A binder for this site on a bacterial AbiTii domain-containing protein faces a mixed chemical problem. Helices and short loops present greasy leucines and prolines alongside charged lysines, arginines and glutamates. Covering the greasy groups releases water, which is favorable, but covering a charge is costly unless it finds a partner.

The target sequence: MNNNRQNERLLVASEARASRLSPEALRFLATSEYLGKQLLPEPDLEWSPVIIGLCKAAEVEIVNRLIRPLAQQTVSLDLKDDREDKDIGRVTTFCANPDSKPPELGAVAHFLRTVTHSKNRRSTSKLMLTFLDLASNWTGSQWILDPQGLQQVAAKLSTEFRNKAAHIDEMSKEDYRRCKELVIGSEGILWKLDISVEGLK

The starting binder, a nanobody: QVQLQESGGGLVQAGGSLRLSCAASGTTSNIDEMGWYRQAPGKEREFVATITREGSTDYADSVKGRFTISRDNAKNTVYLQMNSLKPEDTAVYYCAVDRGILSGPDYWGQGTQVTVSS

Predicted starting complex, target first:
């Protein structure tokens, strides 16, 4: 808990961390910070706009660090493998045409879940087999492929925050605090992605 | 870098009072909000109270009317006055500071034990 932040050598340097994020993610975080600062004295107001920005920053970084490298490795492959699963289809479409709309958190979470839980589907999917090979070369491959690692955090961000914030459900300042911890906390997804997607070579 | 030092915990009988303090040192000019969280054994950490630099406060429903948060900006210190304590207030109380989204993660203190006997 607090000892982990004090005793570990995992120092989250604020400005060094910001310089490693994409411009798009930084714009979402900066917009969320601006709105959040206006809302800080108003805990009883509605907080979903800040939460949406946090979730979008995570989406951008997941796509940039996991899905774009996958697209580069699959550019020469004929990816026509899943018309019945729209979330896998969105990842496949993006990998076949990286200028198209990137997949959202939910689609990526579903893709990760399918890769890790469905032997039959991954064994017949060039996309999923390529992802496993790519991820095996990352220092954080265990966290990325663990059902209790990246998959769980992405699914939680999608279902508990992103989707709720996009619907009529109101979100509180405490929801914002929990989302902020998941996205940019010391064990947050942005930090974990940065240290996990490093080549062994 | 921010260092947090909590104090003021201890054992008190139900109905009693305690005052917790948390002093922040280091790079304190960019602290937007300071506050208190608590964690009872076997439970998840729970929000208790926060105060902004400008003095706006927020409280968990379970403590409204009994707890008062205050802040001394000159000393970078936040206080939690806890009155009418109940056994269910027993927990480790953690000080936390929020430096905003772009300033990195929040900082947390080491915690101070509060025990309310019946």
């Amino acid at each position: 808990m607090n000892n982990n932040r004090q005793n570990e050598r995992l120092l989250v340097a604020s400005e060094a961390r910001a310089s490693r994020l994409s411009p798009e993610a930084l714009r979402f975080l900066a917009t969320s910070e601006y709105l959040g600062k206006q809302l800080l004295p108003e805990p009883d107001l509605e907080w979903s706009p800040v939460i949406i920005g946090l979730c979008k920053a995570a989406e951008v970084e997941i796509v940039n660090r996991l899905i774009r490298p996958l697209a580069q490795q699959t550019v020469s492959l004929d990816l026509k493998d899943d018309r019945e699963d729209k979330d896998i289809g969105r990842v496949t479409t993006f990998c076949a045409n990286p200028d198209s709309k990137p997949p959202e958190l939910g689609a990526v979470a579903h893709f990760l879940r399918t890769v890790t839980h469905s032997k039959n589907r991954r064994s017949t999917s060039k996309l999923m087999l390529t992802f496993l090979d790519l991820a095996s070369n990352w220092t954080g491959s265990q966290w990325i492929l663990d059902p209790q690692g990246l998959q769980q955090v992405a699914a939680k961000l999608s279902t508990e925050f992103r989707n709720k914030a996009a619907h009529i459900d109101e979100m509180s300042k405490e929801d914002y605090r929990r989302c902020k911890e998941l996205v940019i906390g010391s064990e947050g997804i942005l930090w974990k992605l940065d240290i996990s997607v490093e080549g062994l070579k | 870098q921010v260092q947090l030092q909590e104090s003021g915990g201890g054992l008190v009988q139900a109905g009693g009072s305690l005052r917790l303090s948390c002093a922040a040192s280091g790079t304190t000019s960019n602290i937007d909000e300071m506050g208190w969280y608590r964690q009872a054994p076997g439970k998840e950490r729970e929000f208790v109270a926060t105060i902004t630099r400008e003095g706006s406060t927020d409280y968990a429903d379970s403590v409204k009317g009994r707890f008062t948060i205050s802040r001394d900006n000159a000393k970078n210190t936040v206080y939690l006055q806890m009155n009418s304590l109940k056994p269910e207030d027993t927990a480790v109380y953690y000080c936390a500071v929020d430096r905003g989204i772009l300033s990195g993660p929040d900082y947390w203190g080491q915690g101070t034990q509060v025990t309310v006997s019946s």

Numbering runs sequentially along each chain, without an antibody scheme. All structures and outcomes here are computed, not measured, and real binding may differ.

At the start, the binder's CDR3 loop sets Ile101 and Leu102 against the target's helices, while its Asp32, Glu33, Asp58, Asp98 and Asp106 pair with positive charges on the target. Each mutant is made from the running best and compared with it.

Problem: If alanine in place of Thr50 went into the binder, would the modelled complex be more or less stable?

Solution: More stable, by prediction. Thr50, in CDR2, hydrogen-bonds to the target's Arg177, which alanine only grazes. The binder shifts, and its Tyr37 also loses a bond to Arg177, but its Arg45 gains a salt bridge to the target's Glu181. The smaller side chain may allow a better overall seating. Ala50 is carried forward.

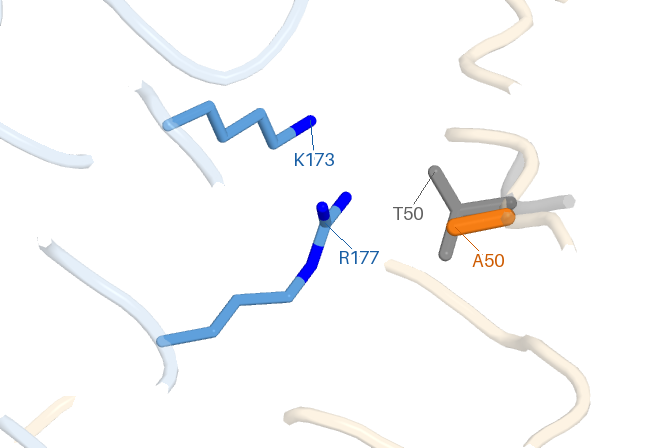
Alanine in place of Thr50 near the target's Lys173 and Arg177, with the old side chain gray, the new one orange and target residues blue. In every panel, a dashed line is a polar contact in that particular model; the text follows the consensus of the predictions, so the two can differ.

Problem: Is glutamate in place of the binder's Leu102 expected to increase affinity?

Solution: No; a large decrease is expected. Leu102 lies against the target's Leu29, Ala30 and Glu33, and the mutant cannot be placed reliably. A negative charge probably suits neither the greasy patch nor the neighboring acid.

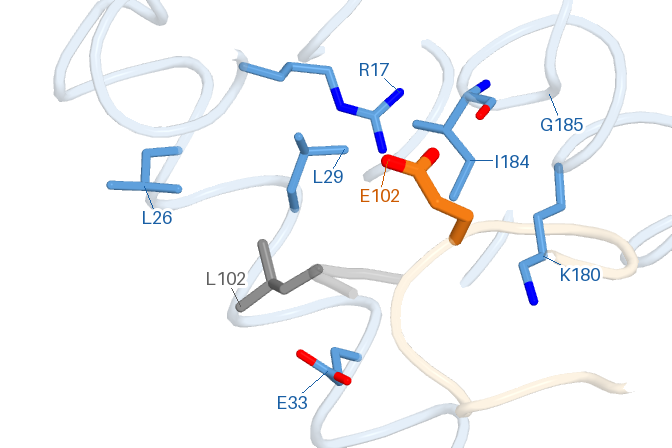
Glutamate in place of Leu102, overlaid on the earlier pose near the target's Leu26, Leu29 and Glu33.

Problem: Does lysine in place of the binder's Ala50 give better predicted affinity than the running best has?

Solution: No, much poorer predicted affinity. Ala50 sits at the fringe of the target's Arg177, and with lysine no dependable complex emerges. A long, positive side chain would plausibly crowd and repel that arginine.

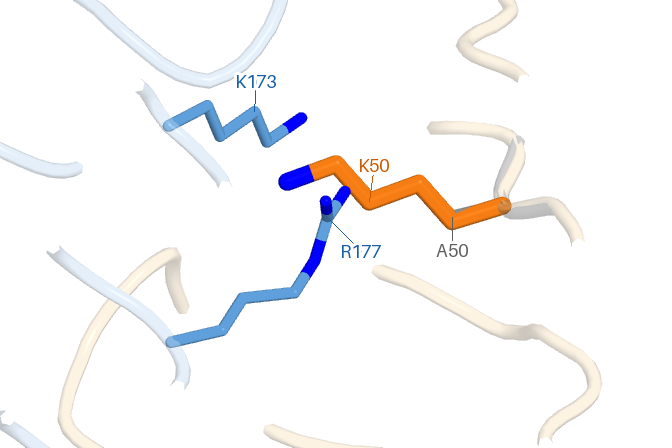
Lysine in place of Ala50, overlaid on the earlier pose beside the target's Lys173 and Arg177.

Problem: Suppose someone put tyrosine in place of the binder's Pro105. Would that be a predicted upgrade for binding?

Solution: No, a predicted downgrade. Proline rests against the target's Leu10, Gly185 and Ser186. Tyrosine keeps Leu10 and hydrogen-bonds to the target's Arg17, but leaves the other two, and the binder's Gly100 loses a backbone bond to the target's Lys180. Proline's compact, rigid ring may help shape CDR3.

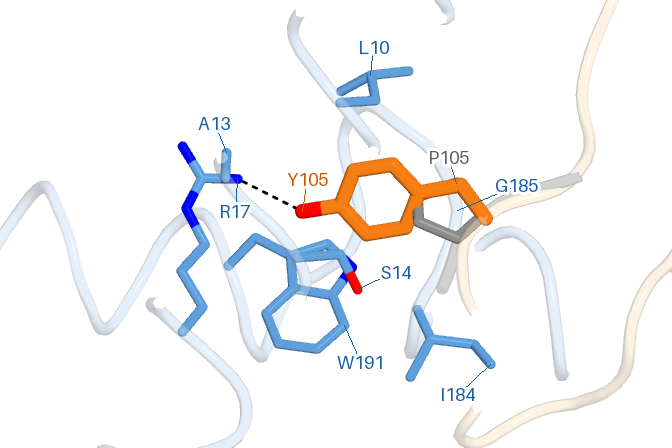
Tyrosine in place of Pro105, with the target's Leu10, Arg17 and Gly185.

Problem: What would you expect with alanine in place of Ser103 and asparagine in place of Tyr107, both in the binder's CDR3?

Solution: Expect stronger binding, probably. Position 103 skims the target before and after, and 107 makes no lasting contact with it. The binder resettles, bringing its Ile101 against the target's Lys180 while its Pro105 leaves the target's Leu10. The contacts do not explain the gain, and neither change can be credited alone. Both are kept.

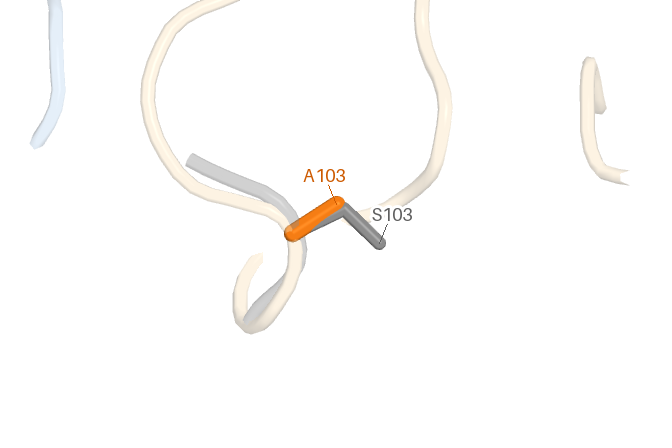
Alanine in place of Ser103, with no target residue near enough to draw.

Problem: With phenylalanine in place of the binder's Thr57, would the modelled complex be more or less stable?

Solution: About equally stable, in the model. Either side chain only brushes the target's Pro43, so the ring has little to cover. The binder's Asp58 gains a salt bridge to the target's Lys173, with no evident benefit. The running best stands.

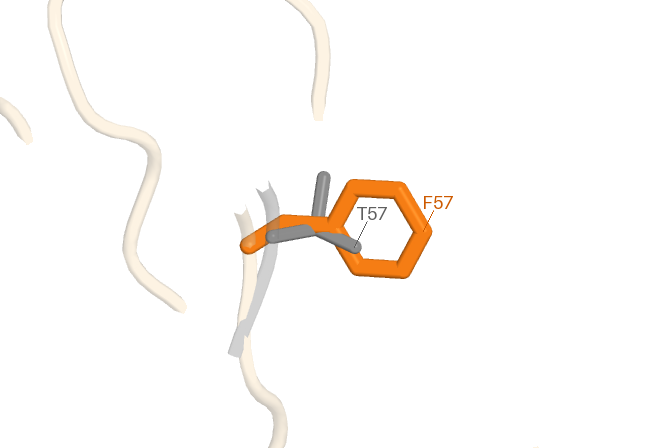
Phenylalanine in place of Thr57, with no target residue in drawing range.

Problem: Are tyrosine in place of Thr52 and tryptophan in place of Gly100 expected to increase the binder's affinity?

Solution: No; a steep decrease is expected. Thr52 leans on the target's Leu40, and Gly100 passes close to the target's Glu33, Lys37 and Lys180. The mutant finds no convincing position. Either ring might be too bulky, and CDR3 may need glycine's flexibility.

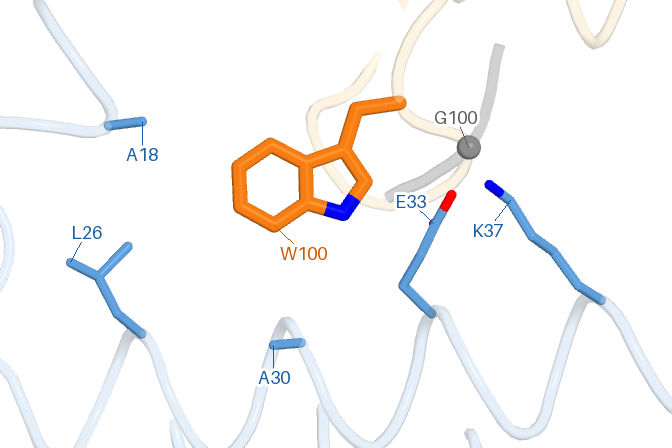
Tryptophan in place of Gly100, with the target's Ala30, Glu33 and Lys37.

Problem: Does phenylalanine in place of the binder's Leu102 give better predicted affinity than the running best has?

Solution: No, poorer predicted affinity. Phenylalanine keeps leucine's contacts, reaches the target's Leu26 and adds a backbone hydrogen bond to the target's Ser14. Next door, however, the binder's Ile101 loses the target's Leu54 and Lys180. The larger ring seems to gain its contacts at its neighbor's expense.

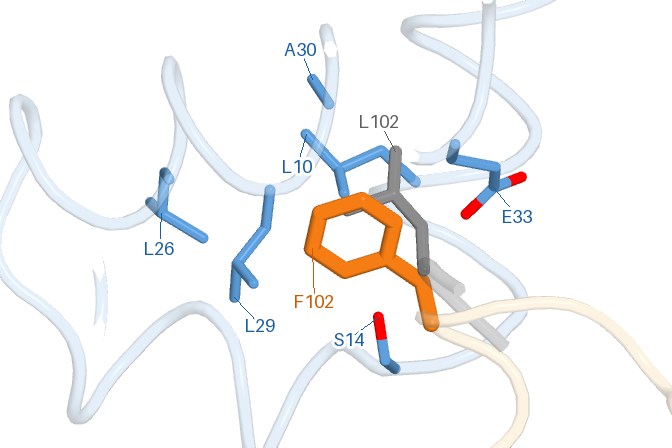
Phenylalanine in place of Leu102, among the target's Ser14, Leu26, Leu29, Ala30 and Glu33.

Problem: Suppose the binder had threonine in place of Asp32 and tyrosine in place of Asp58. Would that be a predicted upgrade?

Solution: No, a severe predicted downgrade. Asp32 pairs with the target's Lys37 and touches its Leu40, while Asp58 pairs with the target's Arg177 and touches its Pro43. The mutant has no trustworthy modelled complex. Losing these charge pairs or adding the bulky ring could be responsible.

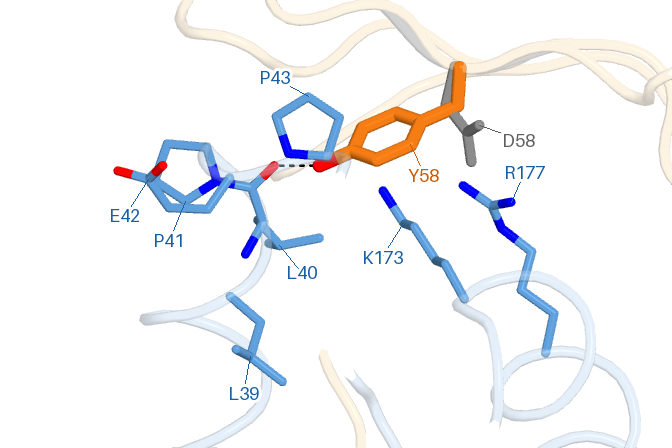
Tyrosine in place of Asp58, with the target's Pro43, Lys173 and Arg177.

Problem: What would you expect from a binder with leucine in place of Asp32 and phenylalanine in place of Thr57?

Solution: Expect tighter binding, most likely. Leucine gives up the salt bridge to the target's Lys37 and nestles against that lysine and the target's Leu40. Phe57 again hardly meets the target, and the binder's Asp58 again picks up the target's Lys173. Since Phe57 alone is neutral, leucine probably deserves the credit, perhaps for covering lysine's greasy stem. Both changes join the running best.

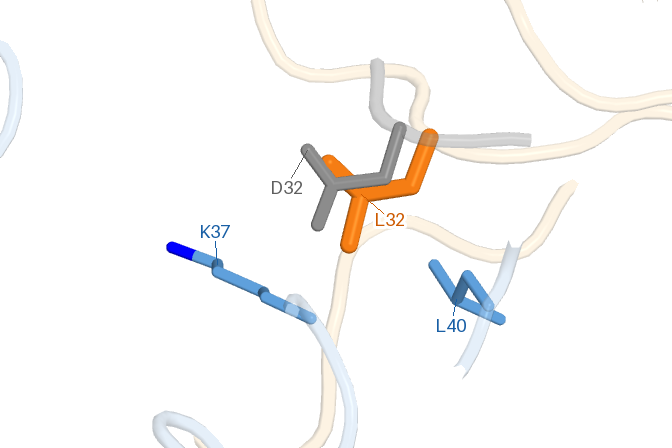
Leucine in place of Asp32, beside the target's Lys37 and Leu40.

Problem: If valine in place of Leu32 and glycine in place of Ser56 went into the binder, would the modelled complex be more or less stable?

Solution: Less stable, by prediction. Valine still meets the target's Lys37 and Leu40, though with less surface to offer. Ser56 rests on the target's Pro41 and hydrogen-bonds to its backbone, and glycine all but loses touch. Either trimming could account for the drop.

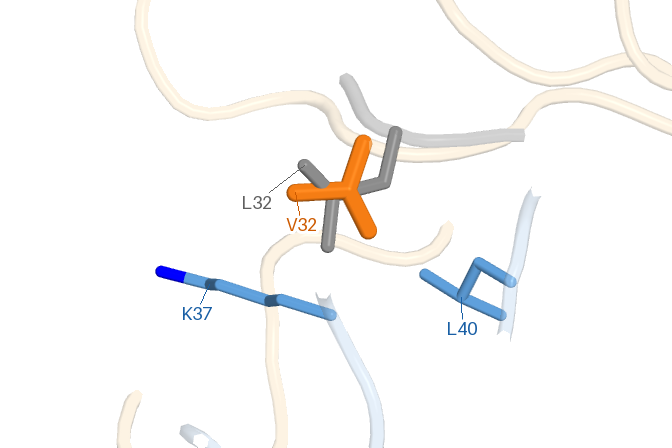
Valine in place of Leu32, beside the target's Lys37 and Leu40.

Problem: Are tryptophan in place of Asp98 and methionine in place of Gly104 expected to increase the binder's affinity?

Solution: No; a large decrease is expected. Tryptophan forfeits Asp98's salt bridge to the target's Lys180. Methionine presses against Lys180 and the target's Gly185, where glycine made little contact. The binder moves, and its Ile101 leaves the target's Leu29. Lost charge pairing and added bulk are both plausible causes.

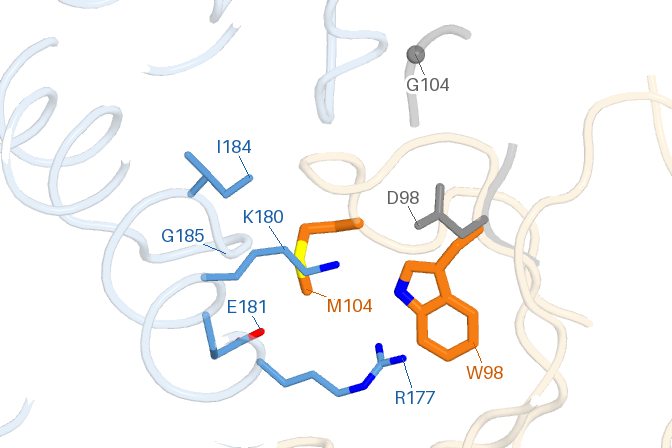
Tryptophan in place of Asp98 and methionine in place of Gly104 near the target's Lys180 and Gly185, with the old binder overlaid on the new pose.

Problem: Does threonine in place of the binder's Ser56 give better predicted affinity than the running best has?

Solution: No, about equal predicted affinity. Threonine stays against the target's Pro41 but drops the hydrogen bond to its backbone. That bond may be worth little, or the extra methyl group may compensate. Serine stays.

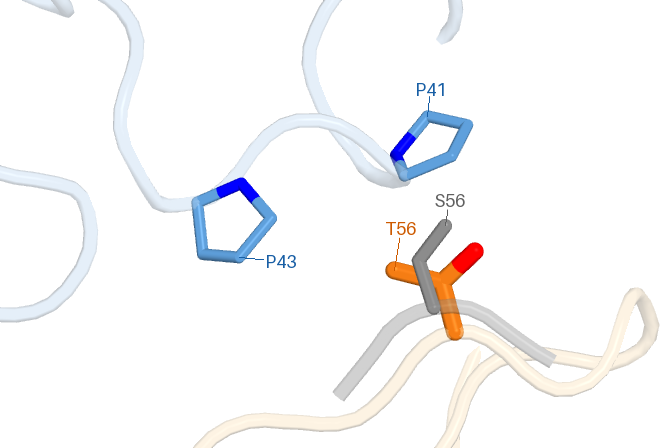
Threonine in place of Ser56, with the target's Pro41 and Pro43.

Problem: Suppose the binder had asparagine in place of Ser56 and threonine in place of Asp98. Would that be a predicted upgrade?

Solution: No, a major predicted downgrade. Asparagine keeps the bond to the target's Pro41 backbone and now leans on the target's Pro43. Threonine loses the bridge to the target's Lys180, and as the binder shifts, its Ile101 leaves the target's Leu29 and Ser32. The missing aspartate is the likelier cause, though it is not tested alone.

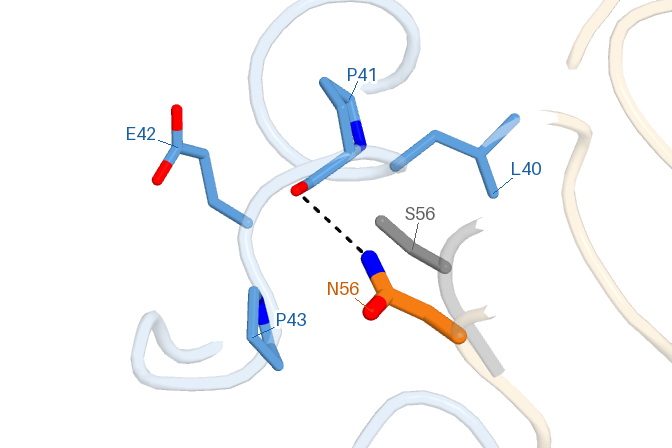
Asparagine in place of Ser56, along the target's loop from Leu40 to Pro43.

Problem: What would you expect from a binder with glutamate in place of Asp98 and serine in place of Gly100?

Solution: Expect much weaker binding, likely. Glutamate keeps the charge yet fails to pair with the target's Lys180. Serine adds a hydrogen bond to the target's Glu33, but the binder slides and its Ile101 again leaves the target's Leu29 and Ser32. Length may matter as well as charge at 98, or serine may distort the loop.

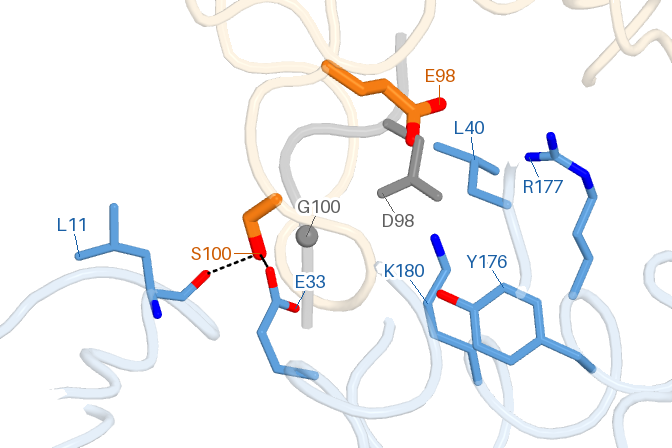
Glutamate in place of Asp98 and serine in place of Gly100, with the target's Glu33, Arg177 and Lys180.

Problem: With lysine in place of Gly100 and phenylalanine in place of Ile101 in the binder, would the modelled complex be more or less stable?

Solution: Far less stable, by prediction. Ile101 fits among the target's Leu29, Ser32, Glu33, Leu54, Lys180 and Ile184, and the mutant cannot be positioned with confidence. The ring may overfill that pocket, or lysine may be repelled by the target's nearby Lys180.

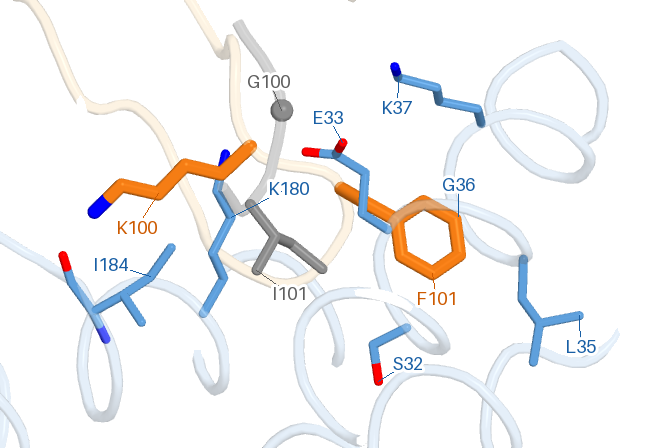
Lysine in place of Gly100 and phenylalanine in place of Ile101, overlaid on the earlier pose near the target's Glu33, Lys37, Lys180 and Ile184.

Problem: Are threonine in place of Asp98 and glutamate in place of Gly104 expected to increase the binder's affinity?

Solution: No; a sharp decrease is expected. Threonine again drops the bridge to the target's Lys180, and glutamate merely skirts the target's Ile184, Gly185 and Ser186. The binder shifts, pulling its Ser56 off the target's Pro41. Every mutant lacking Asp98 fares badly, which suggests it anchors CDR3, although each carries a second change.

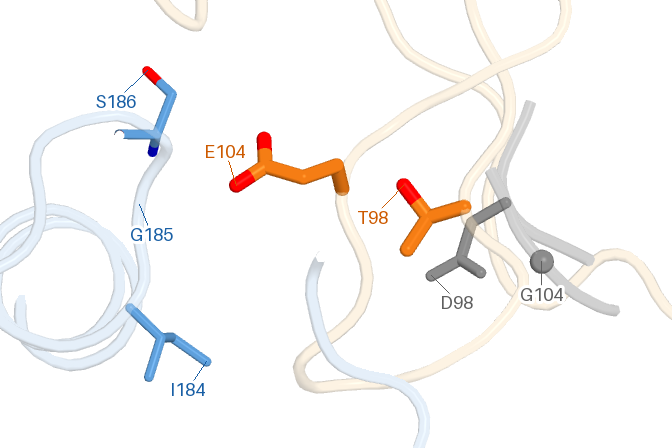
Threonine in place of Asp98 and glutamate in place of Gly104 near the target's Ile184, Gly185 and Ser186, with the old binder overlaid on the new pose.

The best design overall carries Leu32, Ala50, Phe57, Ala103 and Asn107. Its interface is modelled with confidence, and it is predicted to bind far better than the starting nanobody.

Its sequence: QVQLQESGGGLVQAGGSLRLSCAASGTTSNILEMGWYRQAPGKEREFVAAITREGSFDYADSVKGRFTISRDNAKNTVYLQMNSLKPEDTAVYYCAVDRGILAGPDNWGQGTQVTVSS

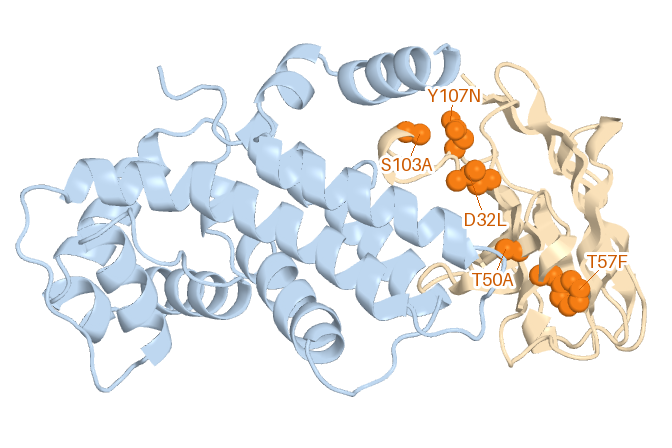
The final complex, with the target pale blue, the binder pale orange and the changed side chains as orange spheres.

The predictions favor a binder with snug aliphatic side chains at the center: Ile101 in the pocket lined by the target's Leu29, Leu54 and Ile184, and Leu102 against the target's Leu29 and Ala30. Around them, they favor leucine at binder position 32 over the target's Lys37 and Leu40, proline at 105 against the target's Gly185 and Ser186, a small residue at 50, and serine or threonine at 56 beside the target's Pro41.

The target's positive charges appear to want acidic partners. The binder's Asp98 and Asp106 meet the target's Lys180, and the binder's Glu33 and Asp58 meet the target's Lys173 and Arg177. In the binder, the predictions argue against lysine at 50, acid at 102, and aromatic rings at 102 or 105. Less certainly, because those changes come in pairs, they argue against replacing Asp58, Asp98 or Ile101, or putting side chains on Gly100 and Gly104.